# A nanobody against a Roseobacter acylphosphatase

The site on this acylphosphatase from Roseobacter sp. posed a mixed chemical problem. Helical leucines and a tryptophan offered greasy surface, while the loop and strand beside them presented backbone polar groups, a histidine and a glutamate. A binder had to cover the former without depriving the latter of hydrogen-bonding partners.

Target sequence: MTASITLTGVLGPAPMLPWIEGHAAKLGIRMRVISASQTCIRFEATGAEEMLQALTLGCSLGPHGVWVETADLTTL

Starting nanobody: QVQLQESGGGLVQAGGSLRLSCAASGNTDGIAQIGWYRQAPGKEREFVAGIKDDYPVYADSVKGRFTISRDNAKNTVYLQMNSLKPEDTAVYYCAARDDVYGRRYWGQGTQVTVSS

All structures and binding outcomes here were computed, and none was measured. Numbering runs sequentially along each chain rather than following an antibody scheme.

At the start, the nanobody's Q33, Y37, F47 and V57 gathered around the target's W67, and its K52 hydrogen-bonded to the backbone of the target's L61, P63 and V66. Every mutation was in the nanobody, and each mutant was compared with the working design, the best one up to that point.

## 1. Positions 55 and 97

The first mutant combined Y to V at position 55 in CDR2 with R to G at position 97 in CDR3. The tyrosine had rested on the target's H64, and the arginine had hydrogen-bonded to the target backbone at S60 and V68. The pair was predicted to be severely damaging, and no reliable complex emerged. Losing both side chains probably stripped away too much support.

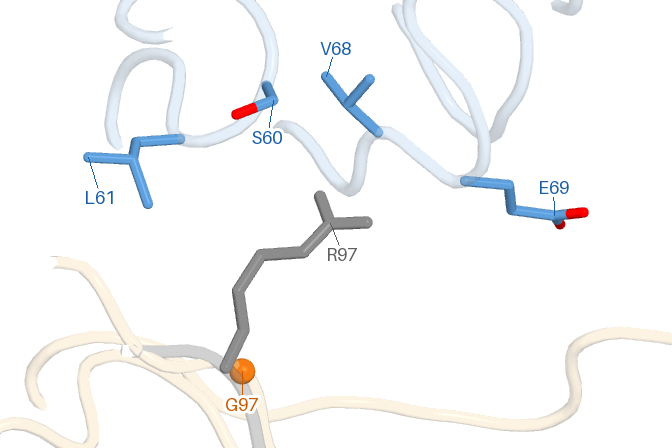
R to G at position 97 beside the target's S60, L61, V68 and E69, with the old side chain gray, the new one orange and target residues blue. The close-ups each come from a single predicted structure, whose polar contacts are dashed; only those that persist from model to model count as bonds in the text.

## 2. Position 50

G to Q at position 50 replaced a CDR2 glycine that only grazed the target's W67. This was predicted to be very damaging, leaving the binding mode undefined. The glycine may have mattered by leaving room for the indole ring.

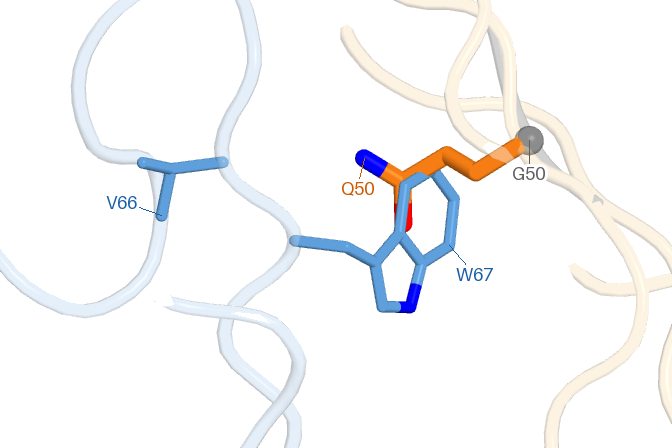
G to Q at position 50, overlaid on the earlier pose, with the target's V66 and W67.

## 3. Positions 33 and 104

Q to K at position 33 in CDR1 came with R to K at position 104 in CDR3. The glutamine had lain against the target's W67, and the arginine had engaged the target's E69 through packing, a salt bridge and a backbone hydrogen bond. The mutations were predicted to be tolerated, with no real gain, and were not kept.

K33 stayed on W67 and reached the target backbone at S60 and V68, while K104 retained only the salt bridge. The nanobody's K52 traded its backbone partners for the target's G62. Gains and losses may have cancelled.

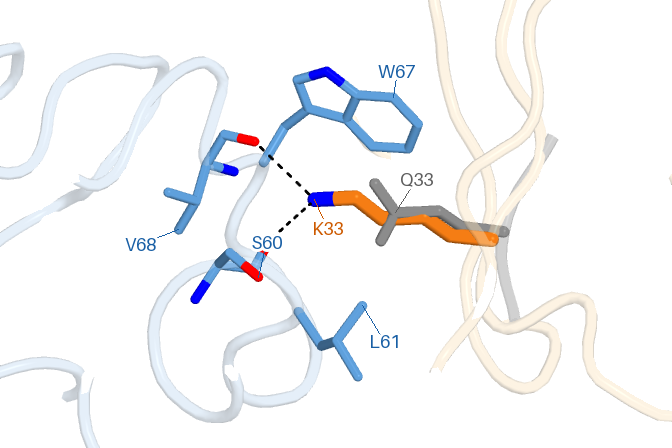
Q to K at position 33 with the target's S60, L61, W67 and V68.

## 4. Positions 55 and 97

Y to R at position 55 removed the ring on the target's H64, and R to K at position 97 replaced the guanidinium bonded to the target backbone. The result was predicted to be damaging, with no dependable pose. Lysine preserves charge without arginine's spread of donors, though position 55 could equally have been responsible.

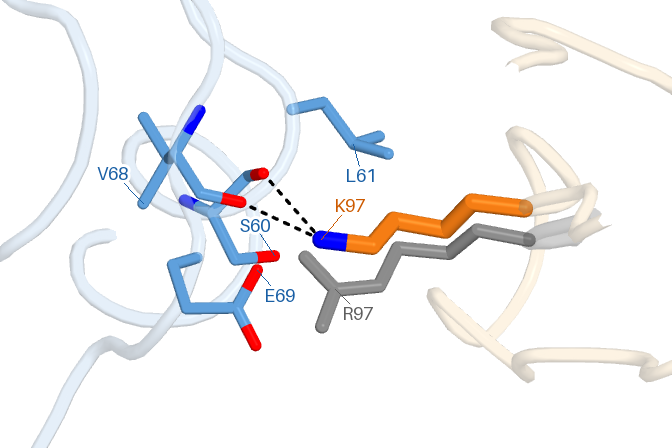
R to K at position 97 with the target's S60, L61, V68 and E69.

## 5. Positions 50 and 53

G to Q at position 50 was paired with D to K at position 53, CDR2 sites that had only brushed the target's W67 and H64, respectively. The combination was predicted to be highly damaging and gave no convincing complex. Q50 had done the same alone, so little could be learned about K53.

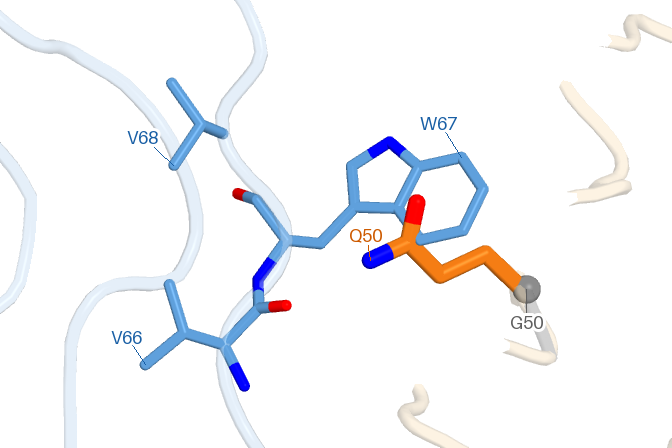
G to Q at position 50, superimposed on the earlier pose, with the target's V66, W67 and V68.

## 6. Position 34

I to M at position 34 altered a CDR1 residue in marginal contact with the target's W67. It was predicted to be advantageous, and this mutant became the working design. Methionine was no closer partner to W67, but the nanobody's D53 now packed against and hydrogen-bonded to the target's H64. The benefit was probably indirect, perhaps a small resettling of the loops.

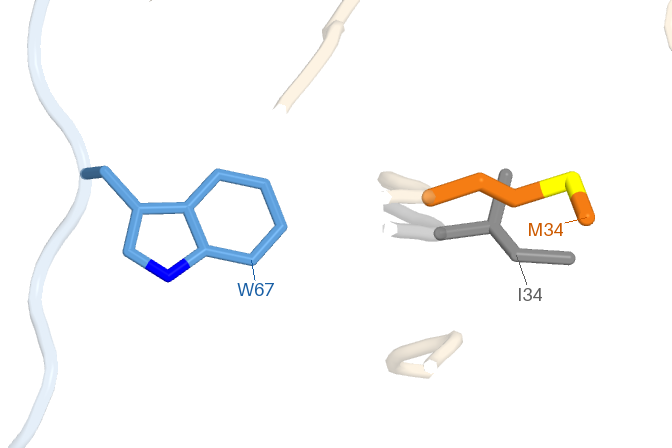
I to M at position 34 with the target's W67.

## 7. Positions 55 and 104

Y to D at position 55 replaced the ring lying on the target's H64, while R to N at position 104 removed the salt bridge to the target's E69. Together they were predicted to be advantageous, and both were carried forward.

D55 still packed on H64 and added hydrogen bonds to it and to the target's G65 backbone. N104 made no lasting contact, but the nanobody's R97 picked up the E69 backbone. The nanobody's D53 let go of H64, and its Y37 lost a hydrogen bond to E69. A short acceptor plausibly suited the histidine loop, although neither mutation was tested alone.

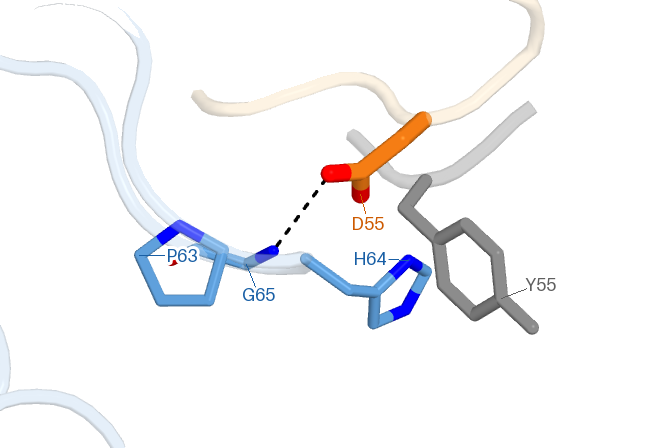
Y to D at position 55 with the target's P63, H64 and G65.

## 8. Positions 33, 97 and 104

This mutant carried Q to K at position 33, R to L at position 97 and N to R at position 104. The glutamine had packed on the target's W67, and the asparagine had lacked a steady partner. R97 had bonded to the target backbone at S60, V68 and E69 and leaned on L61.

The set was predicted to be strongly damaging. K33 reached the S60 and V68 backbone and R104 that of E69, but L97 scarcely met S60. Lost coverage at position 97 was a likely cause.

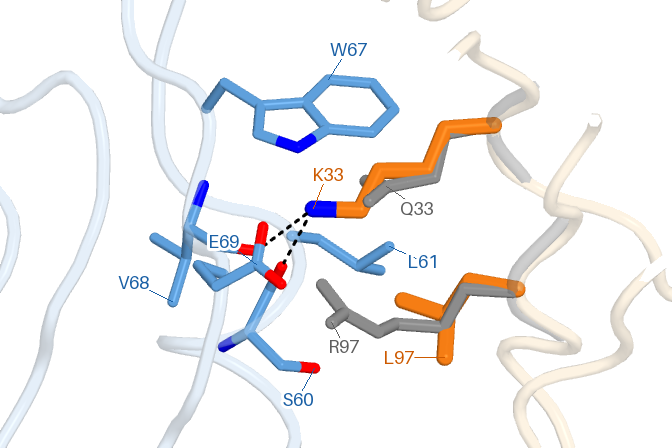
Q to K at position 33 and R to L at position 97 with the target's S60, L61, W67, V68 and E69.

## 9. Position 97

R to N at position 97 shortened the side chain that spanned the target's S60, L61, V68 and E69. Even alone, it was predicted to be severely damaging, and no trustworthy pose remained. Asparagine presumably lacked both the reach and the bulk to bridge helix and strand.

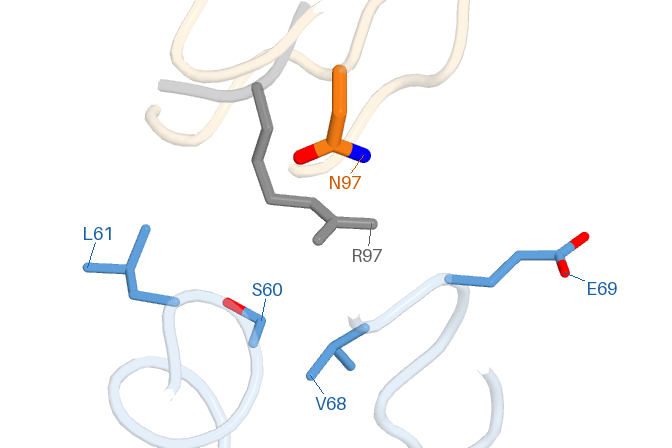
R to N at position 97 with the target's S60, L61, V68 and E69.

## 10. Positions 51, 57 and 97

Here I to P at position 51 and V to Y at position 57, both in CDR2, accompanied R to P at position 97. The isoleucine had skimmed the target's W67, the valine had nestled against the target's V10, G65, V66 and W67, and the arginine had bridged helix and strand. The mutant was predicted to be very damaging, with no settled binding mode. The prolines could have distorted the backbone, or tyrosine could have overfilled the valine's space.

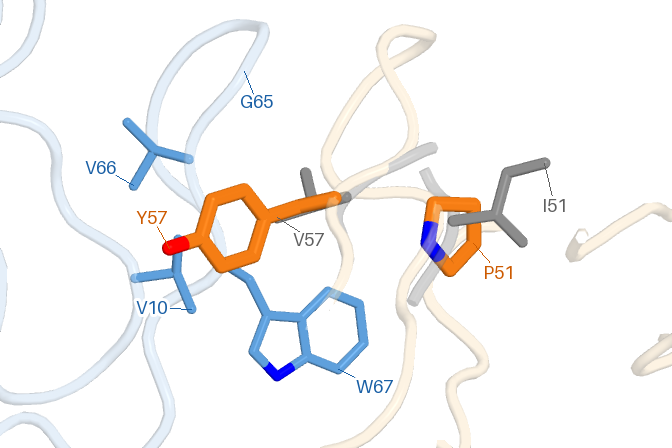
V to Y at position 57 and I to P at position 51, overlaid on the earlier pose, with the target's V10, G65, V66 and W67.

## 11. Position 101

Y to L at position 101 changed a CDR3 residue that lightly touched the target's L57. The substitution was predicted to be damaging. Leucine made the same faint contact, so the contacts did not explain the loss.

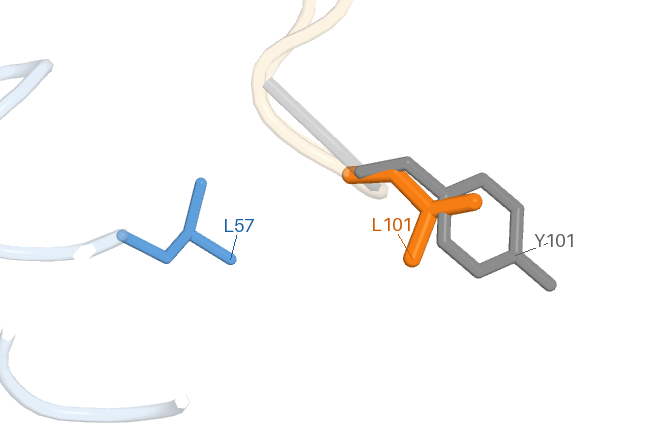
Y to L at position 101 with the target's L57.

## 12. Positions 33 and 99

Q to K at position 33, on the target's W67, was joined by D to F at position 99, a CDR3 site at the fringe of the target's L57 and L61. This pairing was predicted to be damaging. K33 again bonded to the target backbone at S60 and V68, and F99 packed on L61, but the nanobody's K52 and R97 lost their hold on L61. The new side chains may have competed with existing ones.

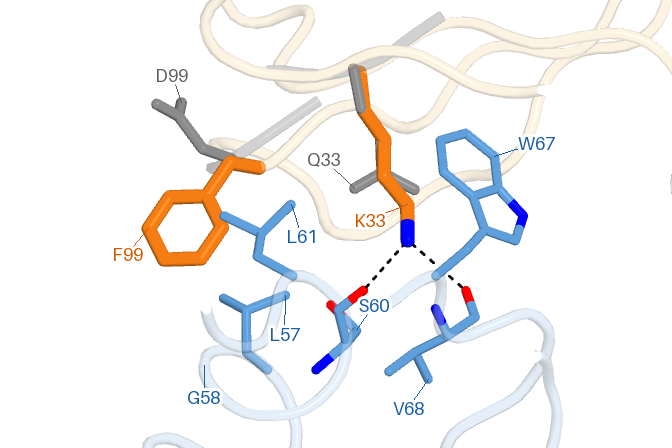
Q to K at position 33 and D to F at position 99 with the target's L57, S60, L61, W67 and V68.

## 13. Positions 35, 50 and 101

G to A at position 35 in CDR1 and G to E at position 50 enlarged residues bordering the target's W67, while Y to L at position 101 changed one near the target's L57. The trio was predicted to be highly damaging and yielded no credible complex. L101 had been costly alone, and crowding of W67 probably added to that.

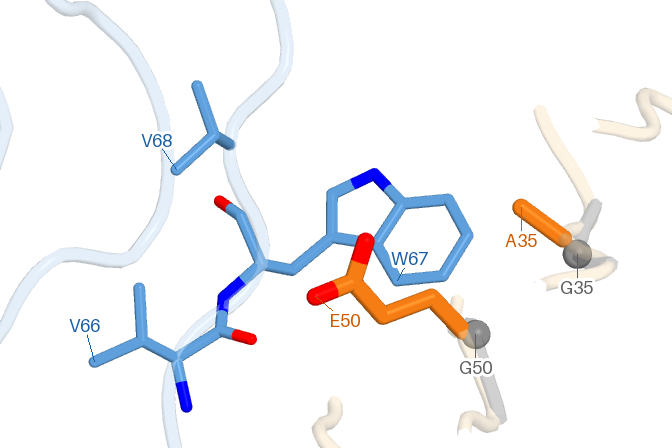
G to E at position 50 and G to A at position 35, superimposed on the earlier pose, with the target's V66, W67 and V68.

## 14. Positions 55 and 101

D to Y at position 55 replaced the acceptor bonded to the target's H64 and G65, and Y to T at position 101 trimmed the residue near the target's L57. The effect was predicted to be strongly damaging. Y55 packed on H64 without those hydrogen bonds, and T101 remained peripheral. This fitted a preference for aspartate, though losing Y101 may also have contributed.

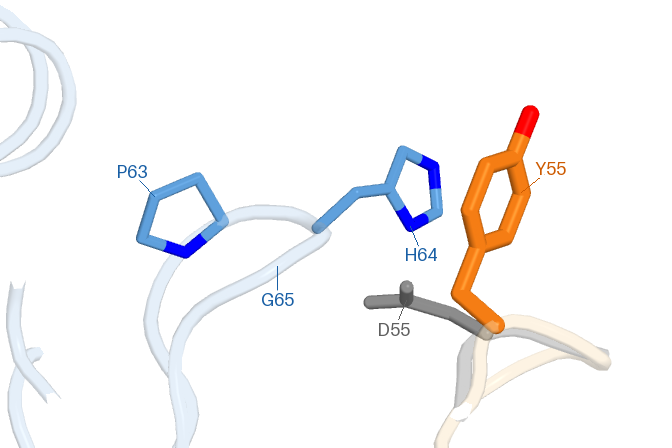
D to Y at position 55 with the target's P63, H64 and G65.

## 15. Positions 33, 97 and 99

The mutations were Q to K at position 33, R to W at position 97 and D to F at position 99. The old residues had, respectively, packed on the target's W67, bridged its helix and strand, and grazed its L57 and L61. The combination was predicted to be advantageous and became the working design.

W97 lay against the target's L57 and S60, K33 bonded to the target backbone at S60 and V68, and the nanobody's K52 gained packing on L61. F99 only brushed L57. Since mutant 12 differed solely by retaining R97, tryptophan made the difference in this background. Lysine apparently took over part of arginine's polar role, freeing position 97 to cover the helix with a broad ring.

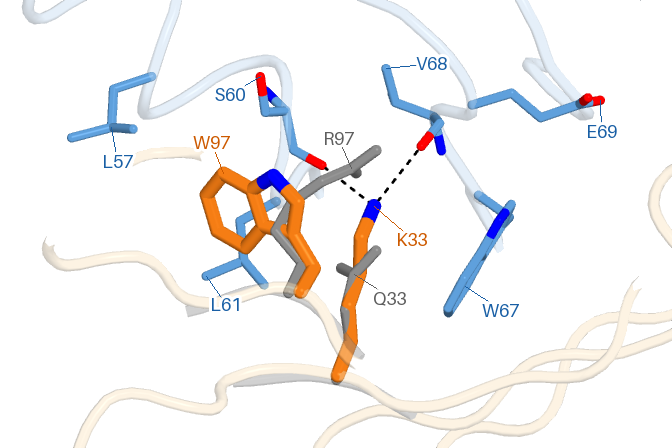
R to W at position 97 and Q to K at position 33 with the target's L57, S60, L61, W67, V68 and E69.

## 16. Positions 34, 97 and 99

M to T at position 34 came with W to L at position 97 and F to L at position 99. Tryptophan had covered the target's L57 and S60, while methionine and phenylalanine had only skirted its W67 and L57, respectively. These changes were predicted to be damaging. L97 packed only on S60, L99 settled on L57, and T34 stayed marginal. The leucines may have substituted poorly for the indole, though T34 could have shared the blame.

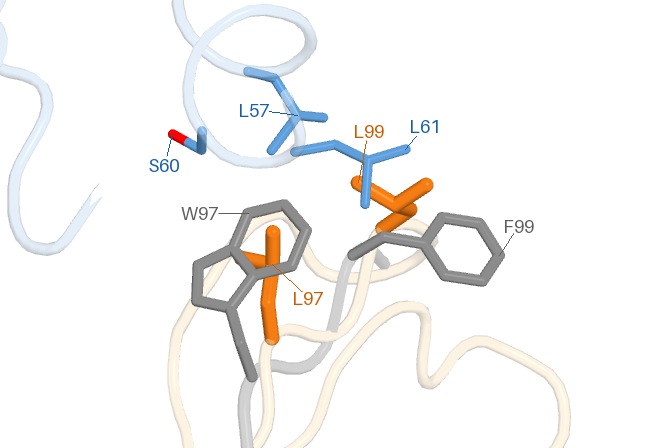
W to L at position 97 and F to L at position 99 with the target's L57, S60 and L61.

## 17. Positions 33, 55 and 97

This mutant combined K to E at position 33, D to Q at position 55 and W to Y at position 97. The old residues had held, respectively, the target's W67 and backbone at S60 and V68, its H64 and G65, and its L57 and S60. The outcome was predicted to be severely damaging, with no reliable pose. Glutamate cannot donate to backbone carbonyls as lysine can, but the mutations' effects could not be separated.

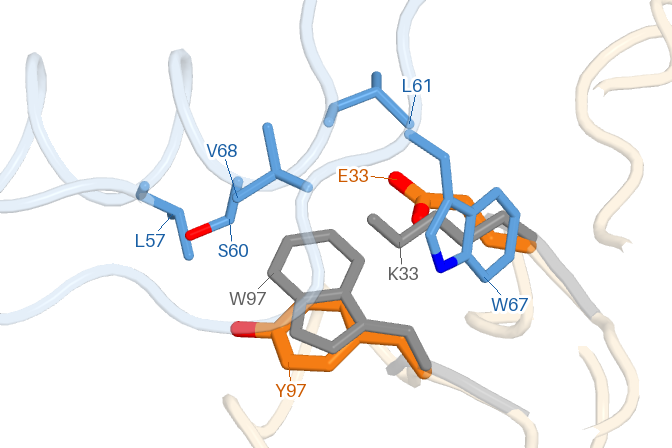
K to E at position 33 and W to Y at position 97, overlaid on the earlier pose, with the target's L57, S60, L61, W67 and V68.

## What this target wants from a binder

The best design was mutant 15, which differed from the start by carrying K33, M34, D55, W97, F99 and N104. It was predicted to be far better than the starting nanobody, with a confidently modelled interface.

Final sequence: QVQLQESGGGLVQAGGSLRLSCAASGNTDGIAKMGWYRQAPGKEREFVAGIKDDDPVYADSVKGRFTISRDNAKNTVYLQMNSLKPEDTAVYYCAAWDFVYGRNYWGQGTQVTVSS

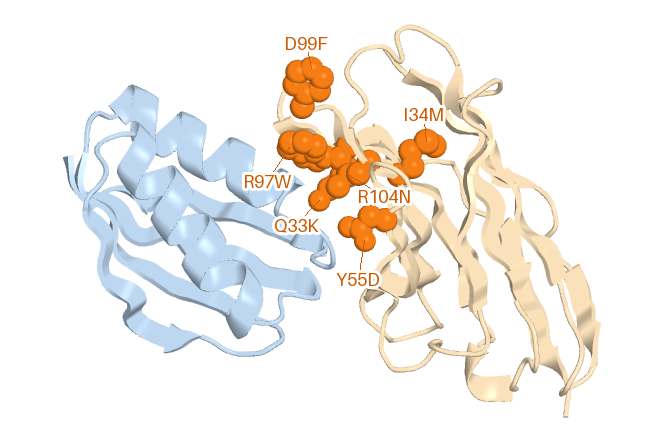
The final complex, with the target pale blue, the nanobody pale orange and the side chains that differ from the start as orange spheres.

The predictions favored a snug surround for the target's W67, supplied by the nanobody's K33, Y37, F47 and V57, with glycine left at position 50 and perhaps 35. They favored long donors at positions 33 and 52 for the target's exposed backbone, and a short acceptor at position 55 for its H64 and G65. Position 97 needed a large side chain: arginine to reach the backbone or, with K33 and F99 present, tryptophan to cover the target's L57 and S60. M34 and Y101 were preferred despite little direct contact, while the salt bridge to the target's E69 was dispensable alongside D55.

The predictions argued against adding bulk at position 50, shrinking position 97, or introducing K33 and F99 while R97 remained.